Single edits to a nanobody against CheW

The target was CheW from Clostridia, a coupling protein of bacterial chemotaxis; the sequence used may represent a single domain of it.

Target sequence: MKEIQVVAFNLAKEEYAIDILAVQEIIRPTAITRVPKAPSYIEGVINLRGNVVPVVNLRHRFGLKEEEQTETSRVIILIINDMKIGITVDNVTEVIRIKEEDIEVPDLSDSLDQRFVQGVGKYNGRLLLLLDLEEILELTT

The site lay mainly on β-strands, including target residues Gln24 to Ile26 and Val92 to Arg97, together with helical Ile20 and Leu21 and the loop residues Arg28 and Arg49. The binder was a 114-residue nanobody, numbered sequentially along its chain rather than by an antibody scheme.

Starting nanobody: DVQLQESGGGLVQAGGSLRLSCAASGSLSRFNMMGWWRQAPGKEREFVARIDGEGTTDLADSVKGRFTISIDSAENTLALQMNRLKPEDTAVYYCFAITKDTYWGQGTQVTVSS

Co-folded model of the target and the binder:
């Protein structure tokens, strides 16, 4: 039975997940330099050990209310199609394994663009929205 | 705070073997995930191998069948056994550990000569 490993995190009141294969590291928030004329969901860029990494505001991308960062806030640094991109999240909960049999195709939802969600995972009574990072970040495949 | 220290790097001929170790301050059992990334000169870090607290492993396609990752509970260390090394495996190897943050070691150089 095939399983996937995901990094689970919170954004507002929902729990999301992304494939750990896309994750380089999880860091605490650092100073973000704004980039003029960037898409509105791009918070700006950060300096990661000398590399400039754009950071996406997922709350803005999903149309959620903006909230101040807290002590639990994290930036997840991703590598997608050889690009480094950070996403700001409210809290990282854990790294977990989800069996493919416990992942369902999402019912079409009015609250989130269905392109952004690959599936809904069930884990210990929790529902996790498995994200399609390429769609969220508008990456060319 | 978490401190990770790699050891076991060095120079080896192609086809040879090396065993890397990673020691952590405190018990390894507190980490959800541990593993190795590597960085060749002029390149970005790339994933090599990882192991979770239940012993389940995942390895990059380029190293499957050649590298083995394990936890030595008696020594409280993470190990990477590297066999049939190729020149393309030349890199600085970094140990990492994940809780809600990622912690990195300082790196150990592995050089594979042809």
């Amino acid at each position: 039975m095939k399983e996937i490993q995901v990094v689970a995190f919170n954004l507002a009141k929902e729990e999301y997940a992304i494939d750990i294969l896309a994750v380089q590291e999880i860091i605490r928030p650092t100073a973000i330099t704004r980039v003029p004329k960037a898409p509105s969901y791009i918070e700006g860029v950060i300096n990661l050990r000398g590399n400039v990494v754009p950071v996406v505001n997922l709350r803005h991308r999903f149309g959620l209310k903006e909230e101040e960062q807290t002590e639990t806030s994290r930036v997840i640094i991703l590598i997608i199609n050889d690009m480094k991109i950070g996403i700001t999240v409210d809290n990282v909960t854990e790294v977990i394994r989800i069996k493919e049999e416990d992942i369902e195709v999402p019912d079409l939802s009015d609250s989130l663009d269905q392109r952004f969600v690959q599936g809904v995972g069930k884990y210990n009574g929790r529902l996790l929205l498995l994200l399609d990072l390429e769609e969220i970040l508008e990456l060319t495949t | 705070d978490v401190q990770l220290q790699e050891s076991g790097g060095g120079l080896v001929q192609a086809g040879g073997s090396l065993r890397l170790s990673c020691a952590a301050s405190g018990s390894l059992s507190r980490f959800n995930m541990m593993g190795w990334w590597r960085q060749a000169p002029g390149k970005e870090r790339e994933f090599v191998a990882r192991i979770d607290g239940e012993g389940t492993t995942d390895l990059a396609d380029s190293v499957k069948g050649r590298f083995t990752i394990s936890i030595d509970s008696a020594e409280n260390t993470l190990a990477l056994q590297m066999n049939r090394l190729k020149p393309e495996d030349t890199a600085v190897y970094y140990c990492f550990a994940i809780t809600k943050d990622t912690y990195w070691g300082q790196g150990t150089q592995v050089t594979v000569s042809s």

All structures and outcomes below were computed from models of the complex and its interface, not measured. Each variant made one edit to the running best, initially the starting nanobody, and was compared with it.

Variant 1. T56W, in CDR2, was predicted to strengthen binding. Thr56 had rested against target Arg97, whereas the tryptophan lay against both Arg97 and Gln5. Elsewhere, binder Arg45 and Glu54 gained contact with target Arg49 and Arg97, respectively, and binder Arg50 formed a hydrogen bond to the backbone of target Ile20. The broad indole ring probably covered more of this surface than threonine could. This variant became the running best.

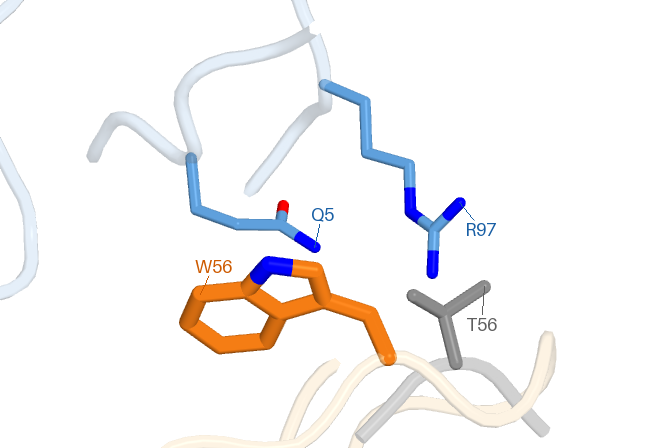
T56W with target Gln5 and Arg97; in the close-ups, the old side chain is gray, the new one orange and the target's residues blue. These views use one predicted model apiece and draw its polar contacts as dashes; the description keeps to bonds found in a majority of the models.

Variant 2. D101G, in CDR3, gave a far poorer predicted binder. Asp101 had formed salt bridges with target Arg28 and Arg74 and also lain against Arg74. With glycine, the nanobody could not be placed reliably on the target. Removing the acid from this positive patch was the likely cause, although added loop flexibility may have contributed. Asp101 was retained.

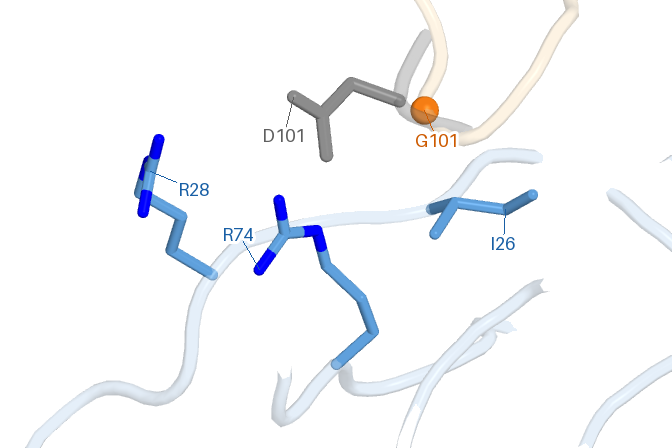
D101G with target Ile26, Arg28 and Arg74.

Variant 3. K100Y, in CDR3, was expected to hurt binding. In the running best, Lys100 lay against target Val92. The tyrosine lacked that contact and instead made a hydrogen bond to target Arg74 through its backbone, while binder Glu44 lost contact with target Asn51. A rigid ring may have fitted here less well than the flexible lysine chain. The edit was dropped.

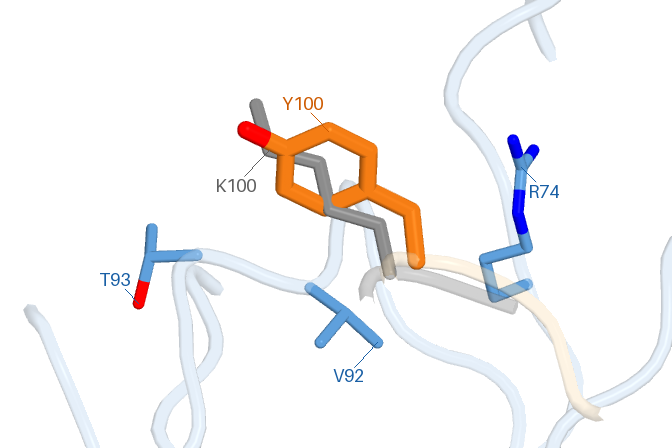
K100Y with target Arg74, Val92 and Thr93.

Variant 4. With N32L, in CDR1, predicted affinity was much lower. Asn32 had rested on target Val95, and leucine touched both Val95 and Glu94. The wider contact brought no benefit, perhaps because it put a bulky nonpolar group against a charged residue and the polar backbone of a strand. Asn32 stayed.

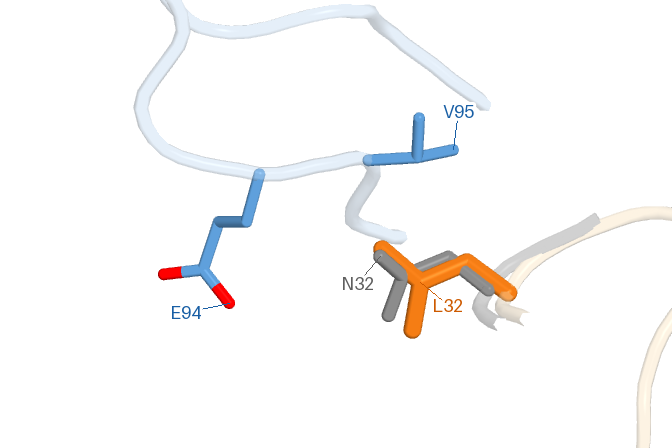
N32L with target Glu94 and Val95.

Variant 5. D52S, in CDR2, was predicted to weaken binding sharply. Asp52 had made a salt bridge with target Arg97 and a hydrogen bond to target Gln5. Serine only grazed Gln5, and binder Trp56 lost its own contact with that residue. The particular fit of aspartate against Arg97 appeared to be important, and a small neutral hydroxyl could not reproduce it. The running best was unchanged.

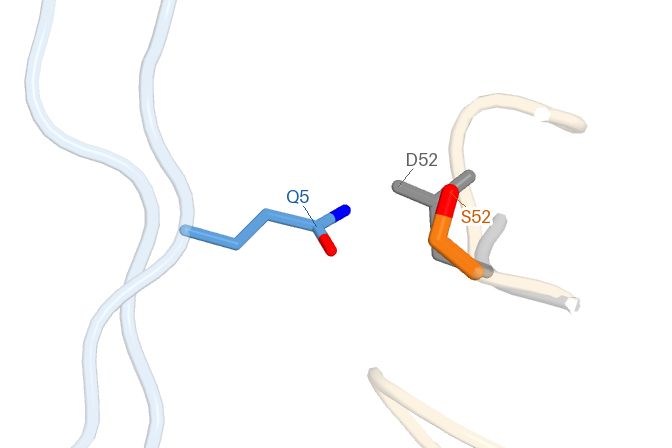
D52S with target Gln5, the old binder laid onto the new pose.

Variant 6. The D58L variant, edited in CDR2, was predicted to bind far worse. Asp58 had been only at the fringe of target Leu21, and the new leucine settled against it. Pairing two leucines would ordinarily be favorable, so the contacts did not explain this result. The edit was not kept.

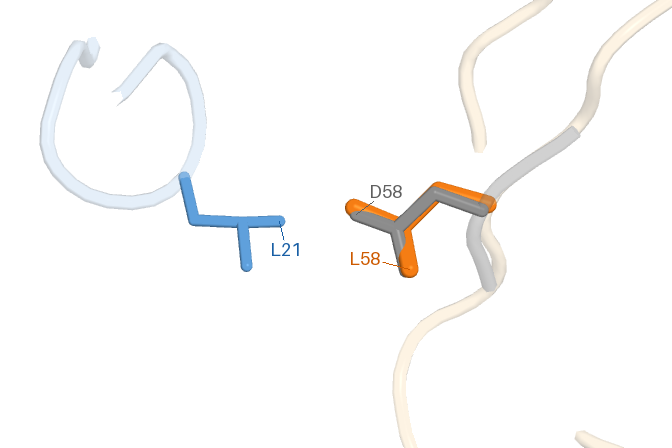
D58L with target Leu21.

Variant 7. T99I, in CDR3, lowered predicted affinity greatly. Thr99 had brushed target Val95, and isoleucine made no consistent contact with the target. So small a change in contact hardly accounted for the loss; the threonine may instead have helped to shape the loop. Thr99 was retained.

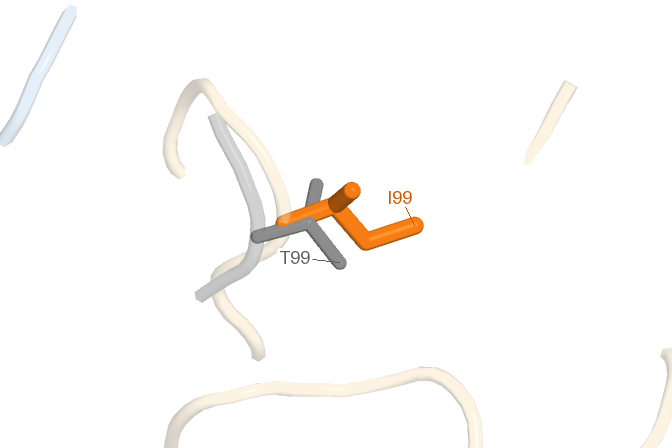
T99I, with no target residue close enough to be drawn.

Variant 8. N32F produced a poorer predicted binder. Like leucine, phenylalanine extended the contact of this CDR1 position from target Val95 to Glu94. The penalty was smaller than with leucine, so size alone did not set it, but both results suggested that nonpolar bulk was unsuited to this spot. Asn32 again stayed.

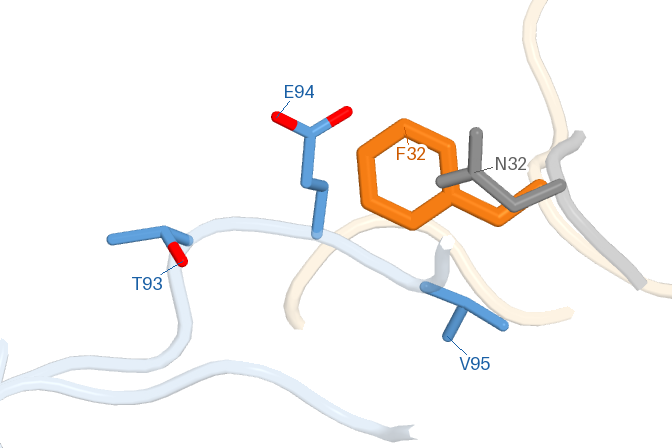
N32F with target Thr93, Glu94 and Val95.

Variant 9. R50F, in CDR2, was expected to hurt binding severely. Arg50 had lain along target Leu21 and donated a hydrogen bond to the backbone of target Ile20. The phenylalanine variant gave no dependable binding arrangement. Although these target side chains are hydrophobic, the position seemed to need what arginine offers, a long chain ending in a hydrogen-bond donor. The edit was discarded.

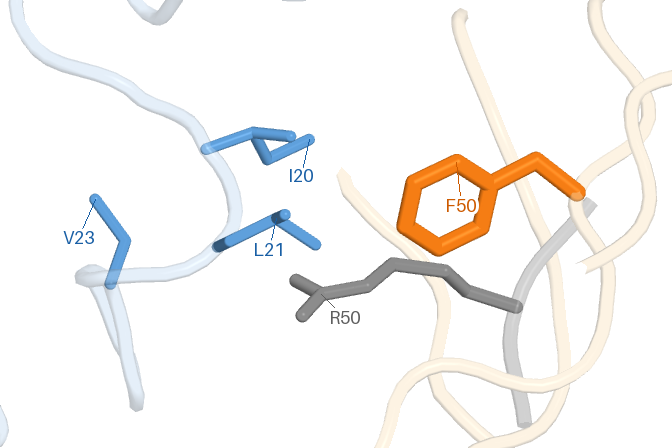
R50F with target Ile20, Leu21 and Val23.

Variant 10. For E54S, in CDR2, predicted affinity was lower. Glu54 had lain against target Arg97 and formed a salt bridge with it, whereas serine scarcely reached it. Losing both length and negative charge beside this arginine plausibly explained the decline. Glu54 was kept.

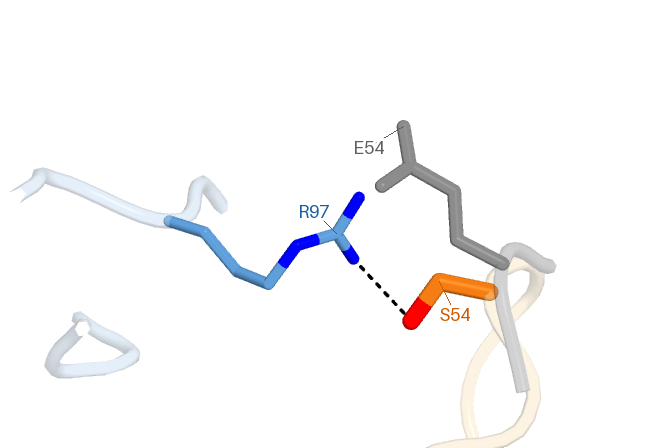
E54S with target Arg97.

Variant 11. N32A left predicted binding about the same. Alanine preserved the contact with target Val95, and its backbone formed a hydrogen bond to target Gln5. Meanwhile, binder Asp52 lost its hydrogen bond to Gln5, and Trp56 lost contact with it too. These changes may have offset one another, and the asparagine amide apparently contributed little. The running best was not replaced.

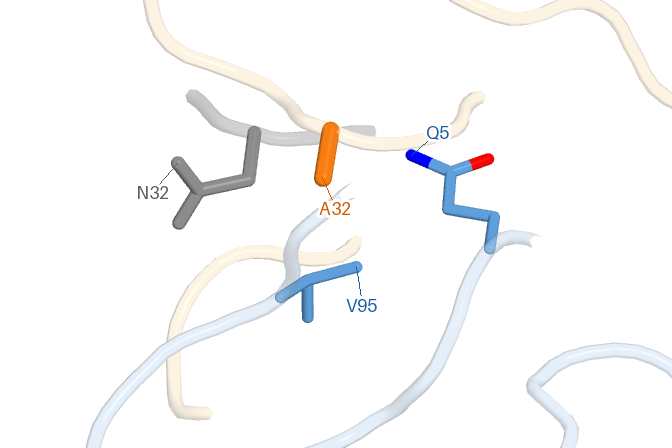
N32A with target Gln5 and Val95.

Variant 12. N32D was predicted to strengthen binding greatly. Aspartate kept the contact with target Val95 and added a hydrogen bond to its backbone. Binder Lys100 also gained a hydrogen bond to the backbone of target Thr93, while Asp52 lost the one to Gln5. The new acid sat near target Glu94, a pairing of like charges, but the bonds to the strand backbone probably outweighed any repulsion. A compact, strong hydrogen-bond acceptor thus seemed to suit a position where alanine had been neutral and larger nonpolar residues unfavorable. This variant became the running best, carrying T56W and N32D.

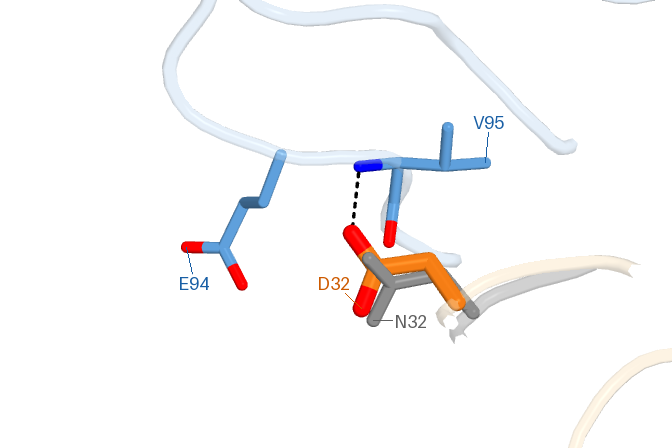
N32D with target Glu94 and Val95.

Variant 13. T102V, in CDR3, gave a much poorer predicted binder. Thr102 had rested on target Glu25 and held target Ile26 through both a backbone-to-backbone hydrogen bond and a side-chain bond to its backbone. With valine, the position of the nanobody became uncertain. Valine has nearly the same shape but a methyl in place of the hydroxyl, which pointed to the hydroxyl as the key group. Thr102 remained.

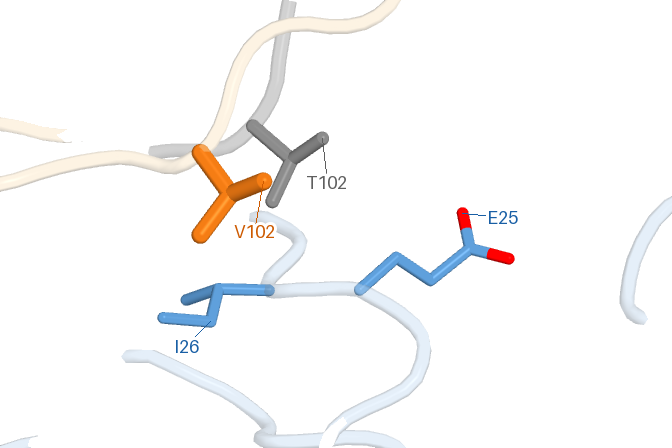
T102V with target Glu25 and Ile26.

Variant 14. D52N was predicted to bind far worse than the running best. The salt bridge with target Arg97 gave way to a hydrogen bond with target Gln5. Binder Lys100 also lost its bond to the Thr93 backbone, and Asp32 was no longer close to target Glu94. Because asparagine matches aspartate in size, the result suggested that charge was needed at this CDR2 position. The edit was dropped.

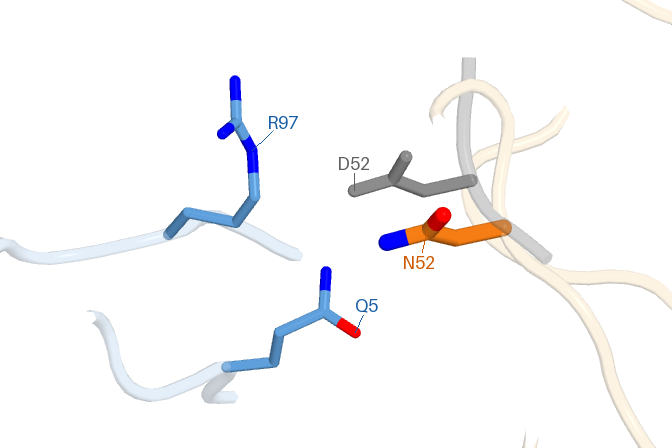
D52N with target Gln5 and Arg97.

Variant 15. M33F, in CDR1, was predicted to weaken binding. Met33 had made only glancing contact with target Ile20 and Val95, whereas phenylalanine pressed against both and against Gln5. Binder Asp52 regained its hydrogen bond to Gln5, but Lys100 lost its bond to the Thr93 backbone, and Asp32 no longer sat near Glu94. The ring may have won local contact at the cost of shifting the binder off that strand. Met33 was retained.

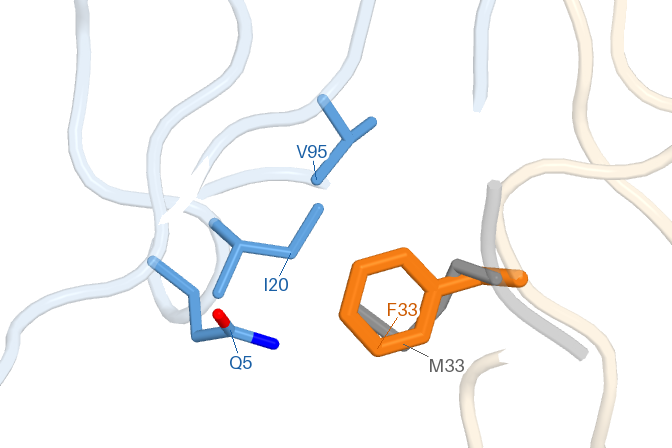
M33F with target Gln5, Ile20 and Val95.

Variant 16. With D52E, predicted affinity was far lower. Glutamate preserved the salt bridge with target Arg97 and also lay against it. Binder Met33 gained contact with target Ile20, and Asp32 lost its proximity to Glu94. No lost bond explained the drop, though the extra methylene may have displaced the neighboring loops. Together with the serine and asparagine variants, this implied that both the charge and the short length of aspartate mattered. Asp52 stayed.

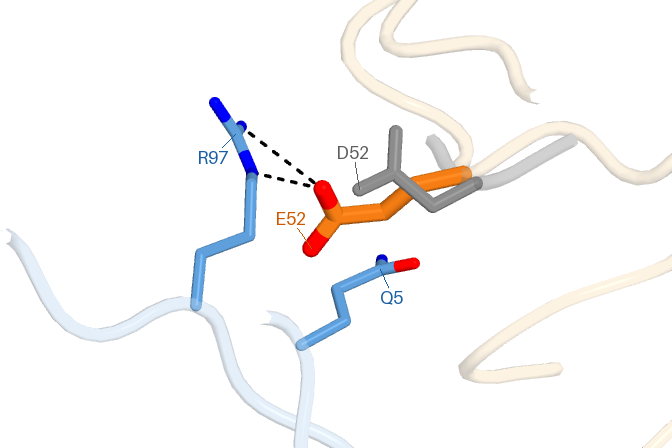
D52E with target Gln5 and Arg97.

Variant 17. T102I was expected to hurt binding substantially. In place of the threonine's contact with target Glu25 and hydrogen bonds to Ile26, the model offered no trustworthy placement of the binder. As with valine, the absence of a hydroxyl to bond with the Ile26 backbone was the likely reason, and greater nonpolar bulk did not compensate. The running best stood.

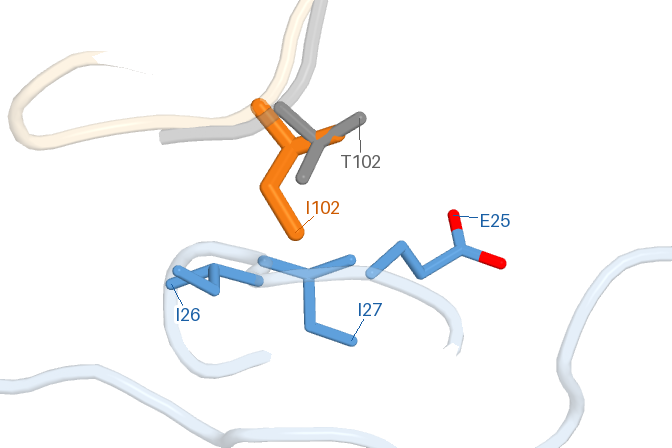
T102I with target Glu25, Ile26 and Ile27, the variant laid onto the earlier design's pose.

Variant 18. D101E, in CDR3, gave a better predicted binder. Glutamate kept both salt bridges, to target Arg28 and Arg74, and lay against Ile26 and Arg28, whereas aspartate had lain against Arg74. The longer chain probably reached more of the surface while preserving the charge pairing that glycine had removed. This variant became the running best.

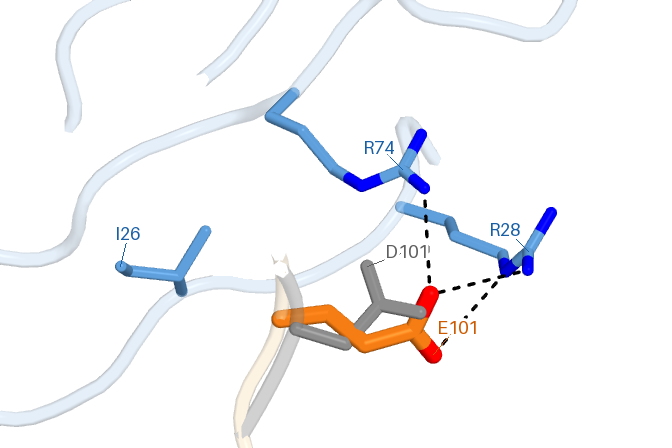
D101E with target Ile26, Arg28 and Arg74.

The best design overall combined N32D, T56W and D101E. It was predicted to bind far better than the starting nanobody, and its interface was modelled with confidence.

Final nanobody: DVQLQESGGGLVQAGGSLRLSCAASGSLSRFDMMGWWRQAPGKEREFVARIDGEGWTDLADSVKGRFTISIDSAENTLALQMNRLKPEDTAVYYCFAITKETYWGQGTQVTVSS

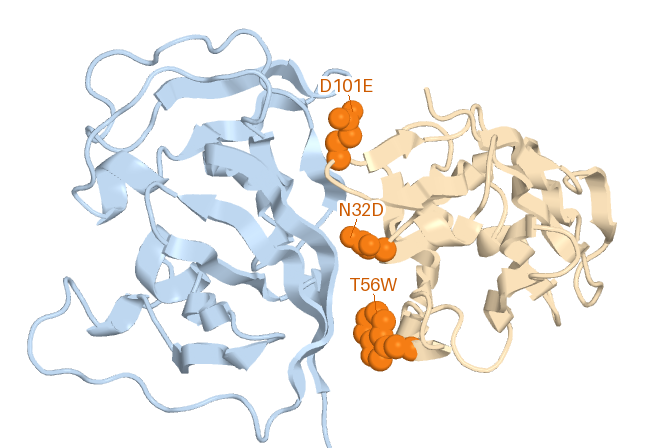
The whole final complex, with the target pale blue, the binder pale orange and the side chains that differ from the start as orange spheres.

Overall, the predictions favored acids facing the target's arginines, with length suited to each position. At binder position 101, glutamate was preferred against Arg28 and Arg74. Against Arg97, position 52 needed aspartate specifically, and glutamate was better than serine at 54. They also favored side chains that hydrogen-bonded to the target backbone: binder Asp32 to Val95, Arg50 to Ile20, Lys100 to Thr93 and Thr102 to Ile26. A large aromatic helped at position 56, where tryptophan lay against target Gln5 and Ile20 in the final model. In the framework, binder Trp37 contacted target Gln24 and Ile79, Glu44 paired with Lys84, and Trp104 bonded to Glu25, although none of these was varied.

The predictions argued against removing the acids at 52, 54 or 101, lengthening Asp52, or giving up the hydroxyl of Thr102. They also disfavored the bulky hydrophobic or aromatic replacements tried at 32, 33, 50, 58, 99 and 100, even where these added contact. On this target, well-placed charges and backbone hydrogen bonds were generally expected to help more than extra hydrophobic surface.